# Changing a minibinder against a bacterial DUF4387 protein

The target, a bacterial DUF4387 domain-containing protein: MADKLVDLAKMLRSKNSGPFMITLDALFTLPETYFRVKTSGVINERTVRKLYNLGATEPISIVFFDNALGIKITFNRKVSSGTALDRDVYGAQQHAPLMDLLIP

The starting binder, 78 residues long: SVSEESVYRFVGIIKMLFEELFEENGIEDEEEILKAFKKLFDPEEVEELYVDGEAESEELEEAAEEMAEKLIEYLKNQ

The site lies mostly on target strands, where hydrophobic M11, L27 and F65 sit among charged K10, R13, K15, D25 and K72. The binder meets it with R9, I13, M16, L17 and E20 of helix 1, and L60 and E61 of helix 4.

All structures and changes in binding here are computed, not measured. Each variant is built on the running best, initially the starting binder, and only improvements are carried forward.

## 1. L17R

If the L17R variant were made, would it lose grip on the target? Yes, its predicted grip loosens. The binder's L17 lies against target M11, R13, D25 and L27. Arginine gains a salt bridge to D25 but stops packing against R13 and L27, and brings positive charge near target K15. Those costs probably outweigh the gain.

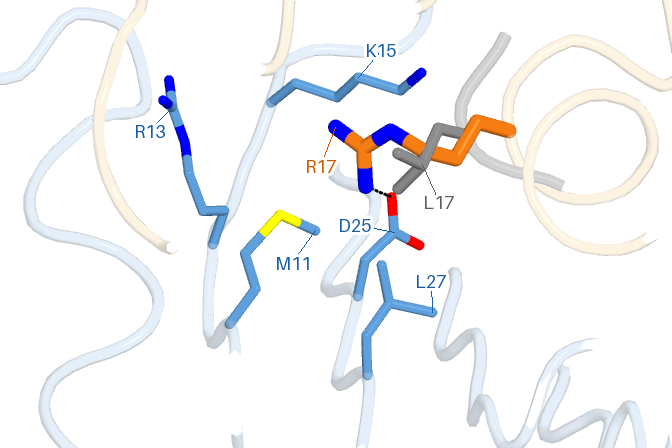
L17R with target M11, R13, K15, D25 and L27, showing the old side chain in gray, the new in orange and target residues in blue. In every panel, a dashed line is a polar contact in that particular model; the text follows the consensus of the predictions, so the two can differ.

## 2. L17Y

Would L17Y compromise the binder's hold? Yes, severely, according to the prediction. Tyrosine keeps target M11 and D25 but loses L27 and R13, including the backbone hydrogen bond with R13. Its ring may be too bulky here.

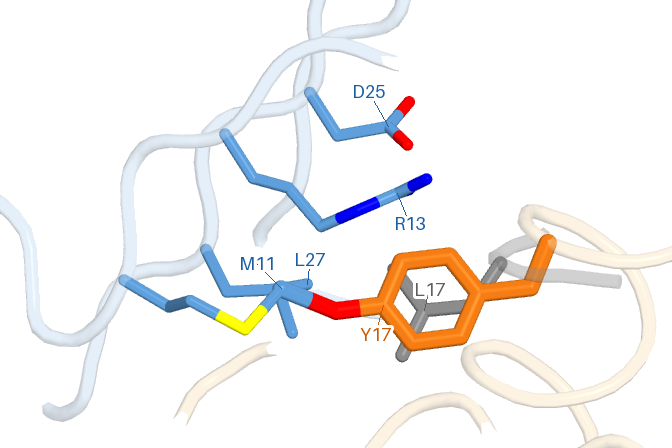
L17Y with target M11, R13, D25 and L27.

## 3. E56W

Is E56W likely to harm binding? No, it is predicted to be neutral. This binder loop position goes from no lasting contact to resting on target M11 and L27. Meanwhile binder L60 loses M11, so gain and loss may cancel.

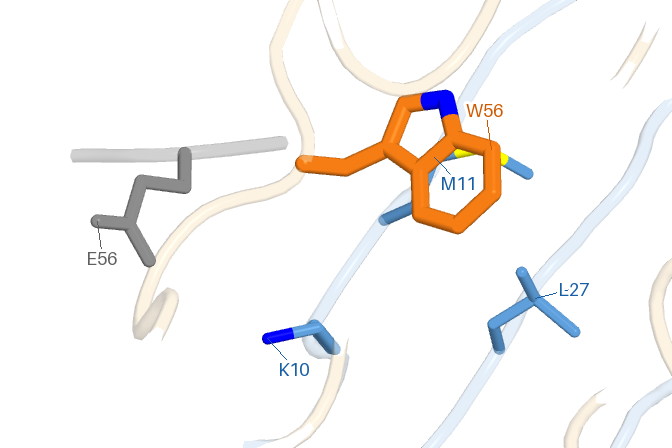
E56W with target K10, M11 and L27.

## 4. Y8H and L17E

Do Y8H and L17E strengthen or weaken the complex? They are predicted to weaken it. In helix 1, position 8 loses a faint contact with target N67. Glutamate at 17 forms a salt bridge with target R13 but gives up all of leucine's packing. That seems the likelier cost, though neither change is tested alone.

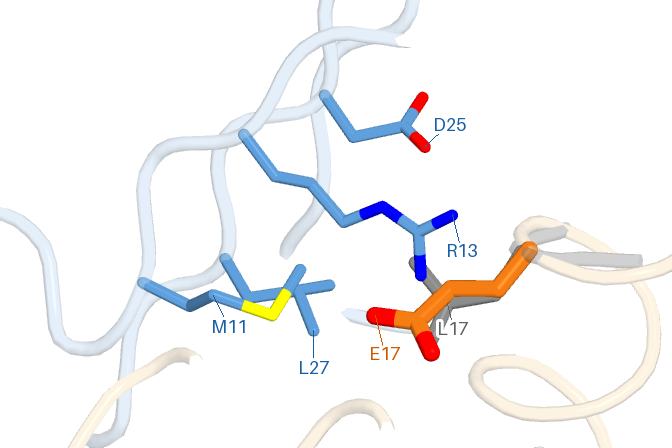
L17E with target M11, R13, D25 and L27.

## 5. M16V

Would an M16V variant lose grip? Yes, its modelled grip loosens. The binder's M16 stretches across target D25, L27, F65 and G70. Valine keeps the backbone hydrogen bond with target K72 but packs only against F65, probably because it is too short.

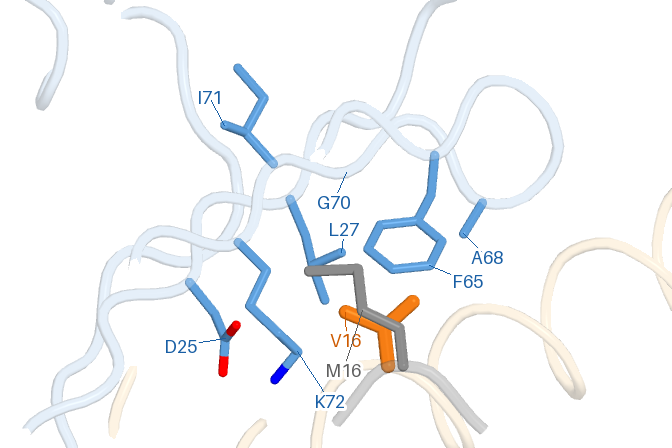
M16V with target D25, L27, F65, G70 and K72.

## 6. Y50I

Would Y50I compromise the hold? Probably not, as the computed hold stays about the same. In helix 3, tyrosine only grazes target F28 and T29, and isoleucine still grazes T29, so little contact is lost.

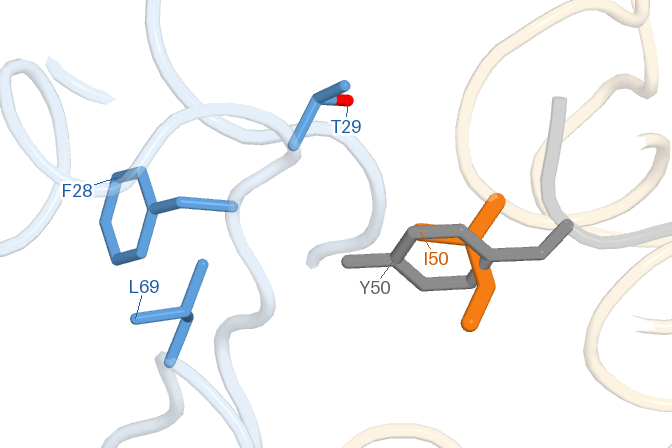
Y50I with target F28, T29 and L69.

## 7. E20D and S57T

Are E20D and S57T likely to harm binding? No, they are predicted to help, and both enter the running best. The shorter aspartate in helix 1 loses its hydrogen bond and packing with target S17. In helix 4, serine only brushes target K10 and M11, whereas threonine, with its extra methyl group, settles against M11. Binder R9 also gains hydrogen bonds to the backbone of target F28 and T29. The new packing may help, but neither change can be credited alone.

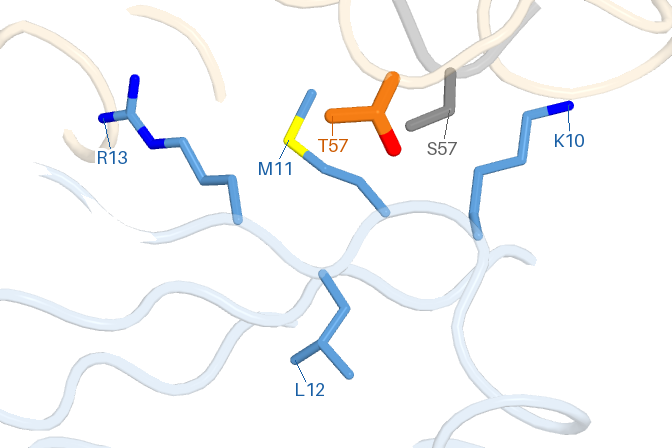
S57T with target K10, M11, L12 and R13.

## 8. G53Y and A55P

Do G53Y and A55P strengthen or weaken the complex? The modelled complex is weaker. In the binder's loop, position 53 trades a backbone hydrogen bond with target K10 for a glancing contact, while 55 stays at the edge of K10. The pair may strain the loop, but the contacts do not settle the cause.

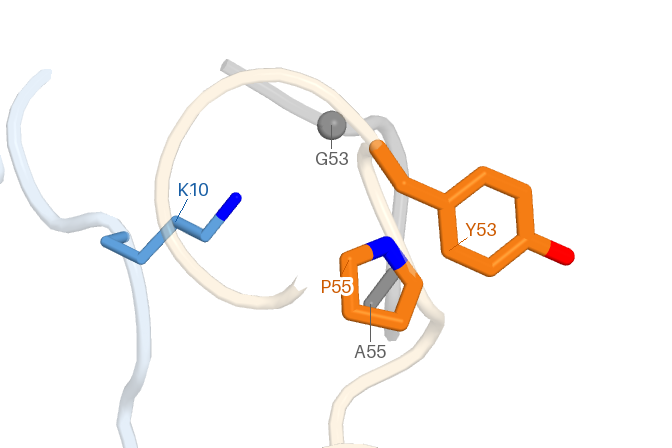
G53Y and A55P with target K10.

## 9. E32K

Would the binder lose grip with E32K? No, its expected grip is about the same. This helix 2 position makes no lasting target contact with either charge.

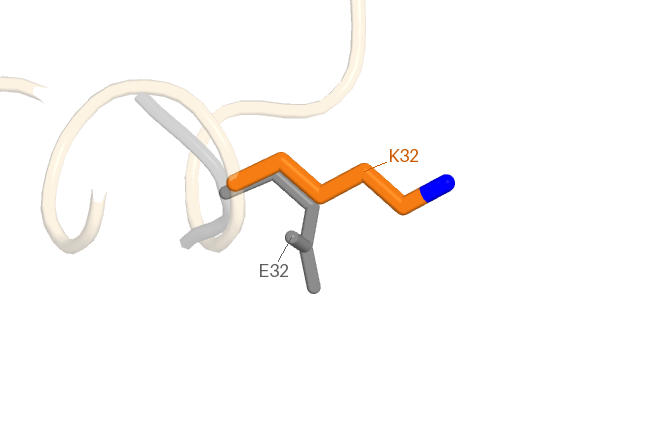
E32K, with no target residue close enough to draw.

## 10. L49K and T57S

Would L49K and T57S compromise the hold? Yes, the predicted hold weakens. Lysine in helix 3 loses leucine's light touch on target K10, whose like charge may repel it. Serine at 57 drops threonine's methyl group yet still lies against target M11. Either change could be responsible.

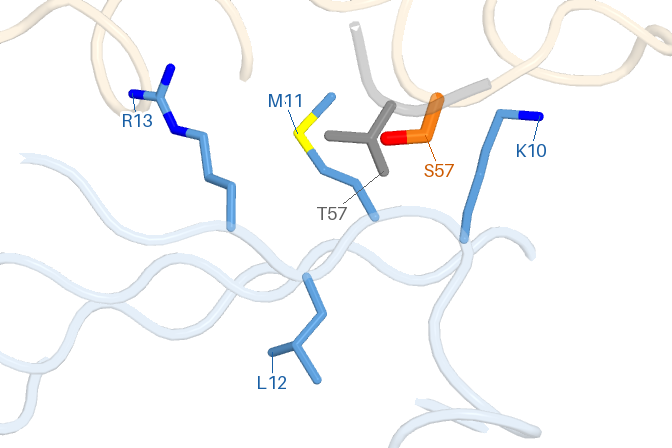
T57S with target K10, M11, L12 and R13.

## 11. G12F and M16L

Are G12F and M16L likely to harm binding? Yes, the pair is predicted to be harmful. In helix 1, phenylalanine presses against target N67 and A68, which glycine only skims, and leucine keeps methionine's partners. However, binder I13 loses target L27, and binder R9 loses its hydrogen bonds to target F28 and T29. Together the changes may shift the helix, despite adding contacts.

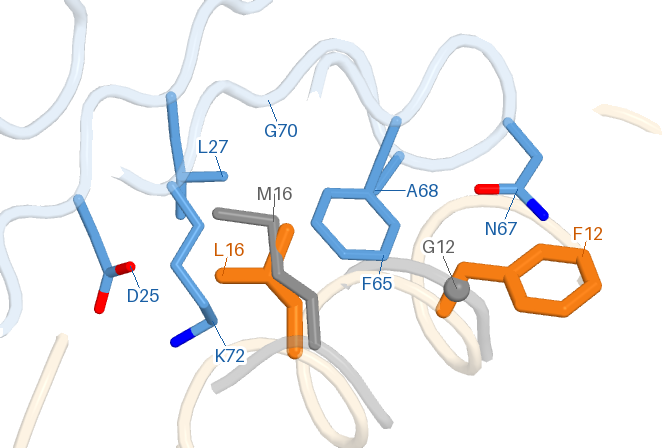
G12F and M16L with target D25, L27, F65, N67, A68 and K72.

## 12. M16D

Does M16D strengthen or weaken the complex? It greatly weakens the predicted complex, and the binder can no longer be placed reliably. A short, charged aspartate is presumably a poor substitute for methionine beside the target's hydrophobic L27 and F65 and acidic D25.

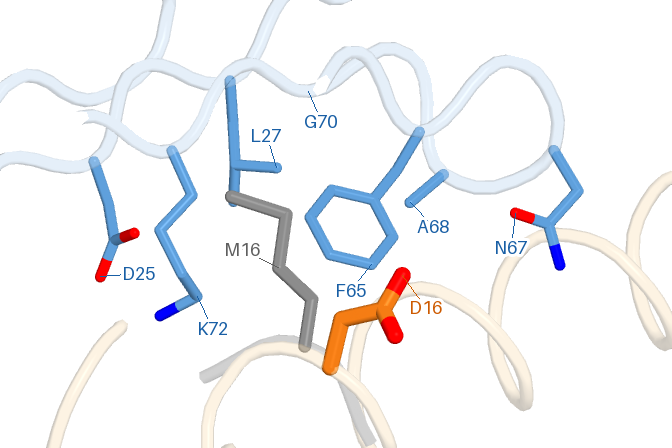
M16D laid onto the earlier design's pose, with target D25, L27, F65 and K72.

## 13. Y50D and E61F

Would a variant with Y50D and E61F lose grip? Yes, its computed grip loosens. Aspartate loses tyrosine's faint contacts with target K10 and T29. Phenylalanine in helix 4 still lies against target R13 but cannot form glutamate's salt bridge. Binder L17 and L60 also lose target M11, so the damage may have several sources.

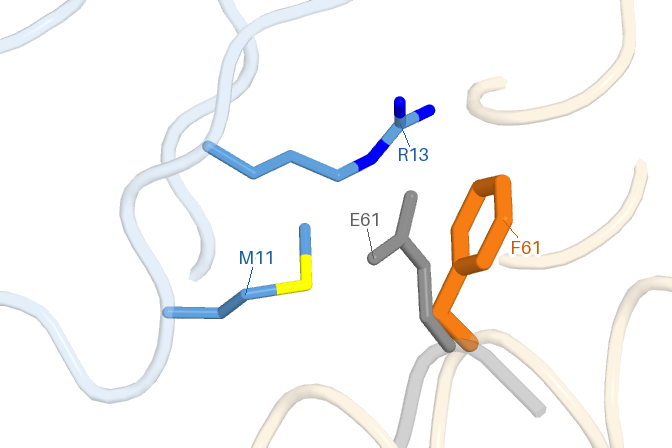
E61F with target M11 and R13.

## 14. L17H and Y50R

Would L17H and Y50R compromise the hold? Yes, the predicted hold is far weaker, with no dependable placement from which to read new contacts. Polar histidine may fail to replace leucine against target M11, R13 and D25, and arginine may be repelled by target K10. Their effects cannot be separated.

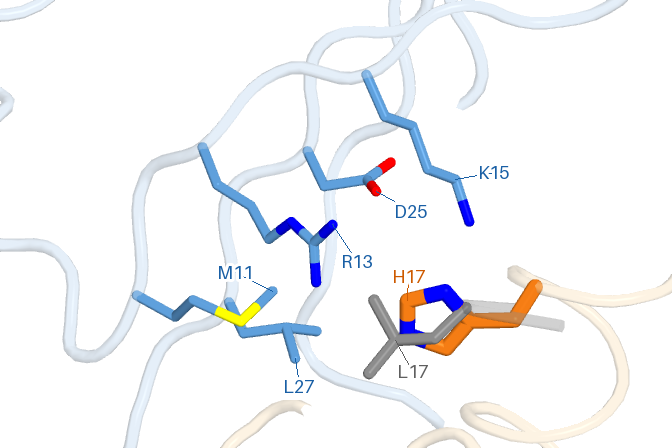
L17H with target M11, R13, K15, D25 and L27.

## 15. G53P

Is G53P likely to harm binding? No, it is predicted to be beneficial, and it joins the running best. Proline loses glycine's backbone hydrogen bond with target K10, but binder Y50 gains one. Binder M16 adds packing against target I71, and binder R9 gains target A68 while losing its bond to F28. Proline may stiffen the loop in a shape that seats the binder better.

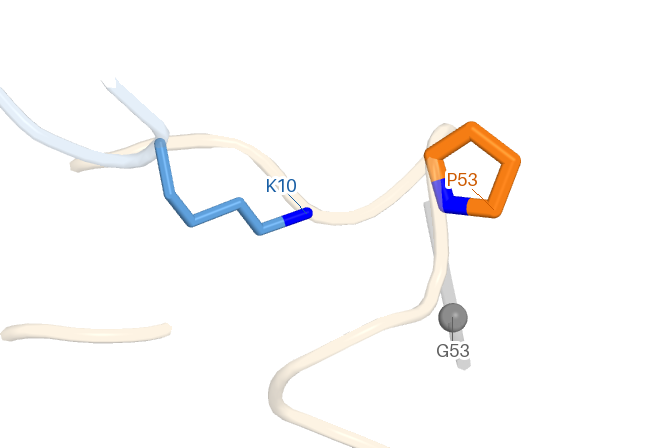
G53P with target K10, the old binder laid onto the new pose.

## 16. G12A

Does G12A strengthen or weaken the complex? It is predicted to do neither. Glycine in helix 1 only skims target A68, while alanine rests against both N67 and A68. Binder M16 loses packing with target I71 and K72, as does binder Y50 with target K10, perhaps offsetting the gain.

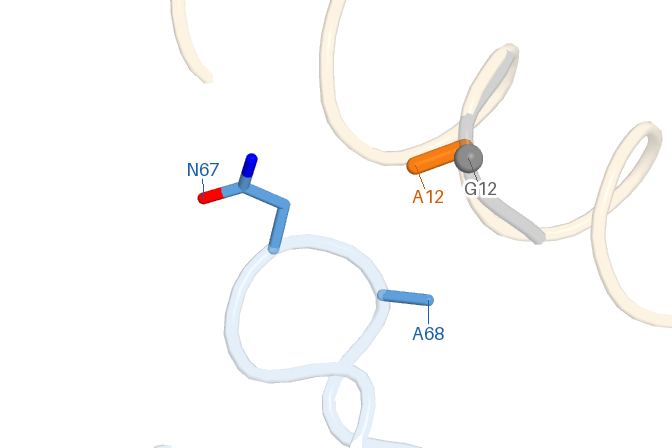
G12A with target N67 and A68.

## 17. E61R

If the E61R variant were made, would it lose grip? Yes, its predicted grip loosens sharply. Glutamate lies against target M11 and forms a salt bridge with R13. Arginine hardly meets either, and binder L17 also stops packing against R13. Replacing attraction with repulsion is the likely cause.

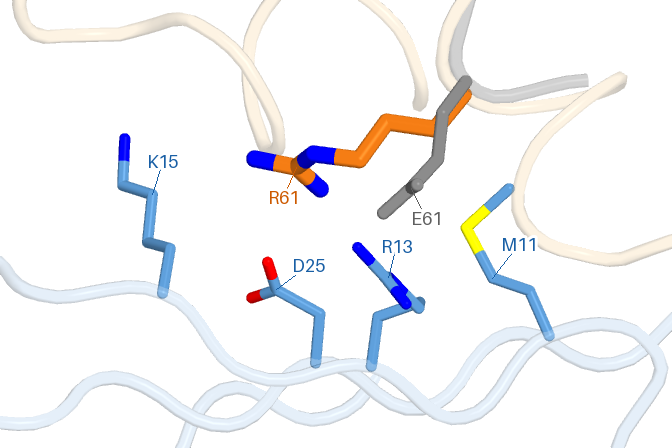
E61R with target M11, R13, K15 and D25.

## 18. V46T

Would V46T compromise the hold? Yes, the modelled hold is far weaker. Neither residue at this helix 3 position steadily touches the target, so the contacts offer no explanation. A polar hydroxyl might disturb the binder's own packing.

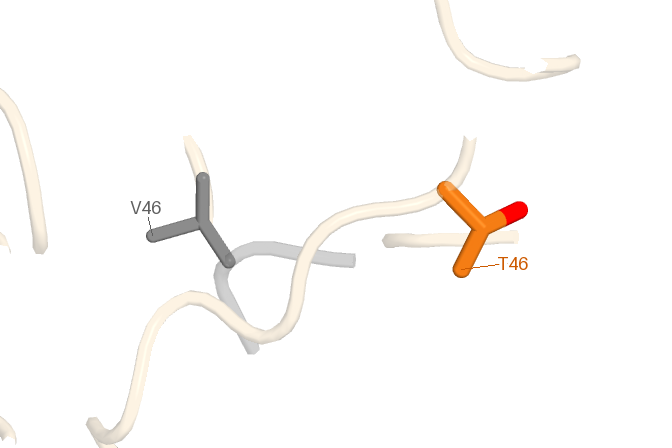
V46T, the old binder laid onto the new pose, with no target residue close enough to draw.

## What does this target want from a binder?

The best design overall carries E20D, S57T and G53P, and is predicted to bind far better than the start.

Its sequence: SVSEESVYRFVGIIKMLFEDLFEENGIEDEEEILKAFKKLFDPEEVEELYVDPEAETEELEEAAEEMAEKLIEYLKNQ

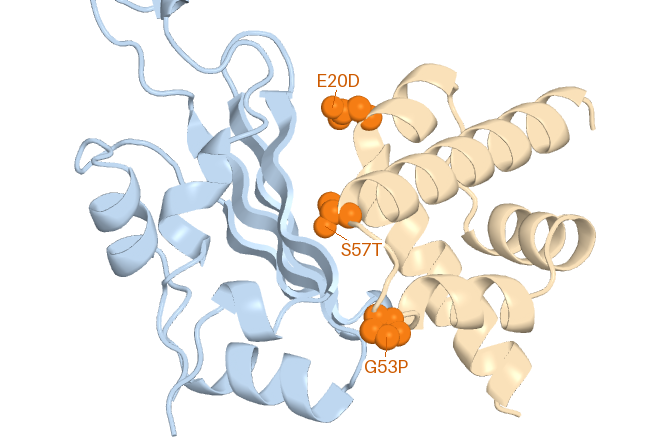
The final complex, with the target pale blue, the binder pale orange and side chains that differ from the start as orange spheres.

The predictions favor a hydrophobic center on binder helix 1: a long methionine at 16 across target L27 and F65, and leucine at 17 against target M11 and L27. Binder R9 and I13 cover target A68 alongside. On helix 4, they favor an acidic residue at 61 facing target R13, with binder T57 and L60 against target M11. Proline suits loop position 53, while nearby binder Y50 and D52 form backbone hydrogen bonds with target K10.

They disfavor short or acidic side chains at binder position 16, charged or aromatic ones at 17, positive charge at 61, and threonine in place of V46. Extra contacts at 12 or 56 bring no predicted gain when existing packing is lost elsewhere.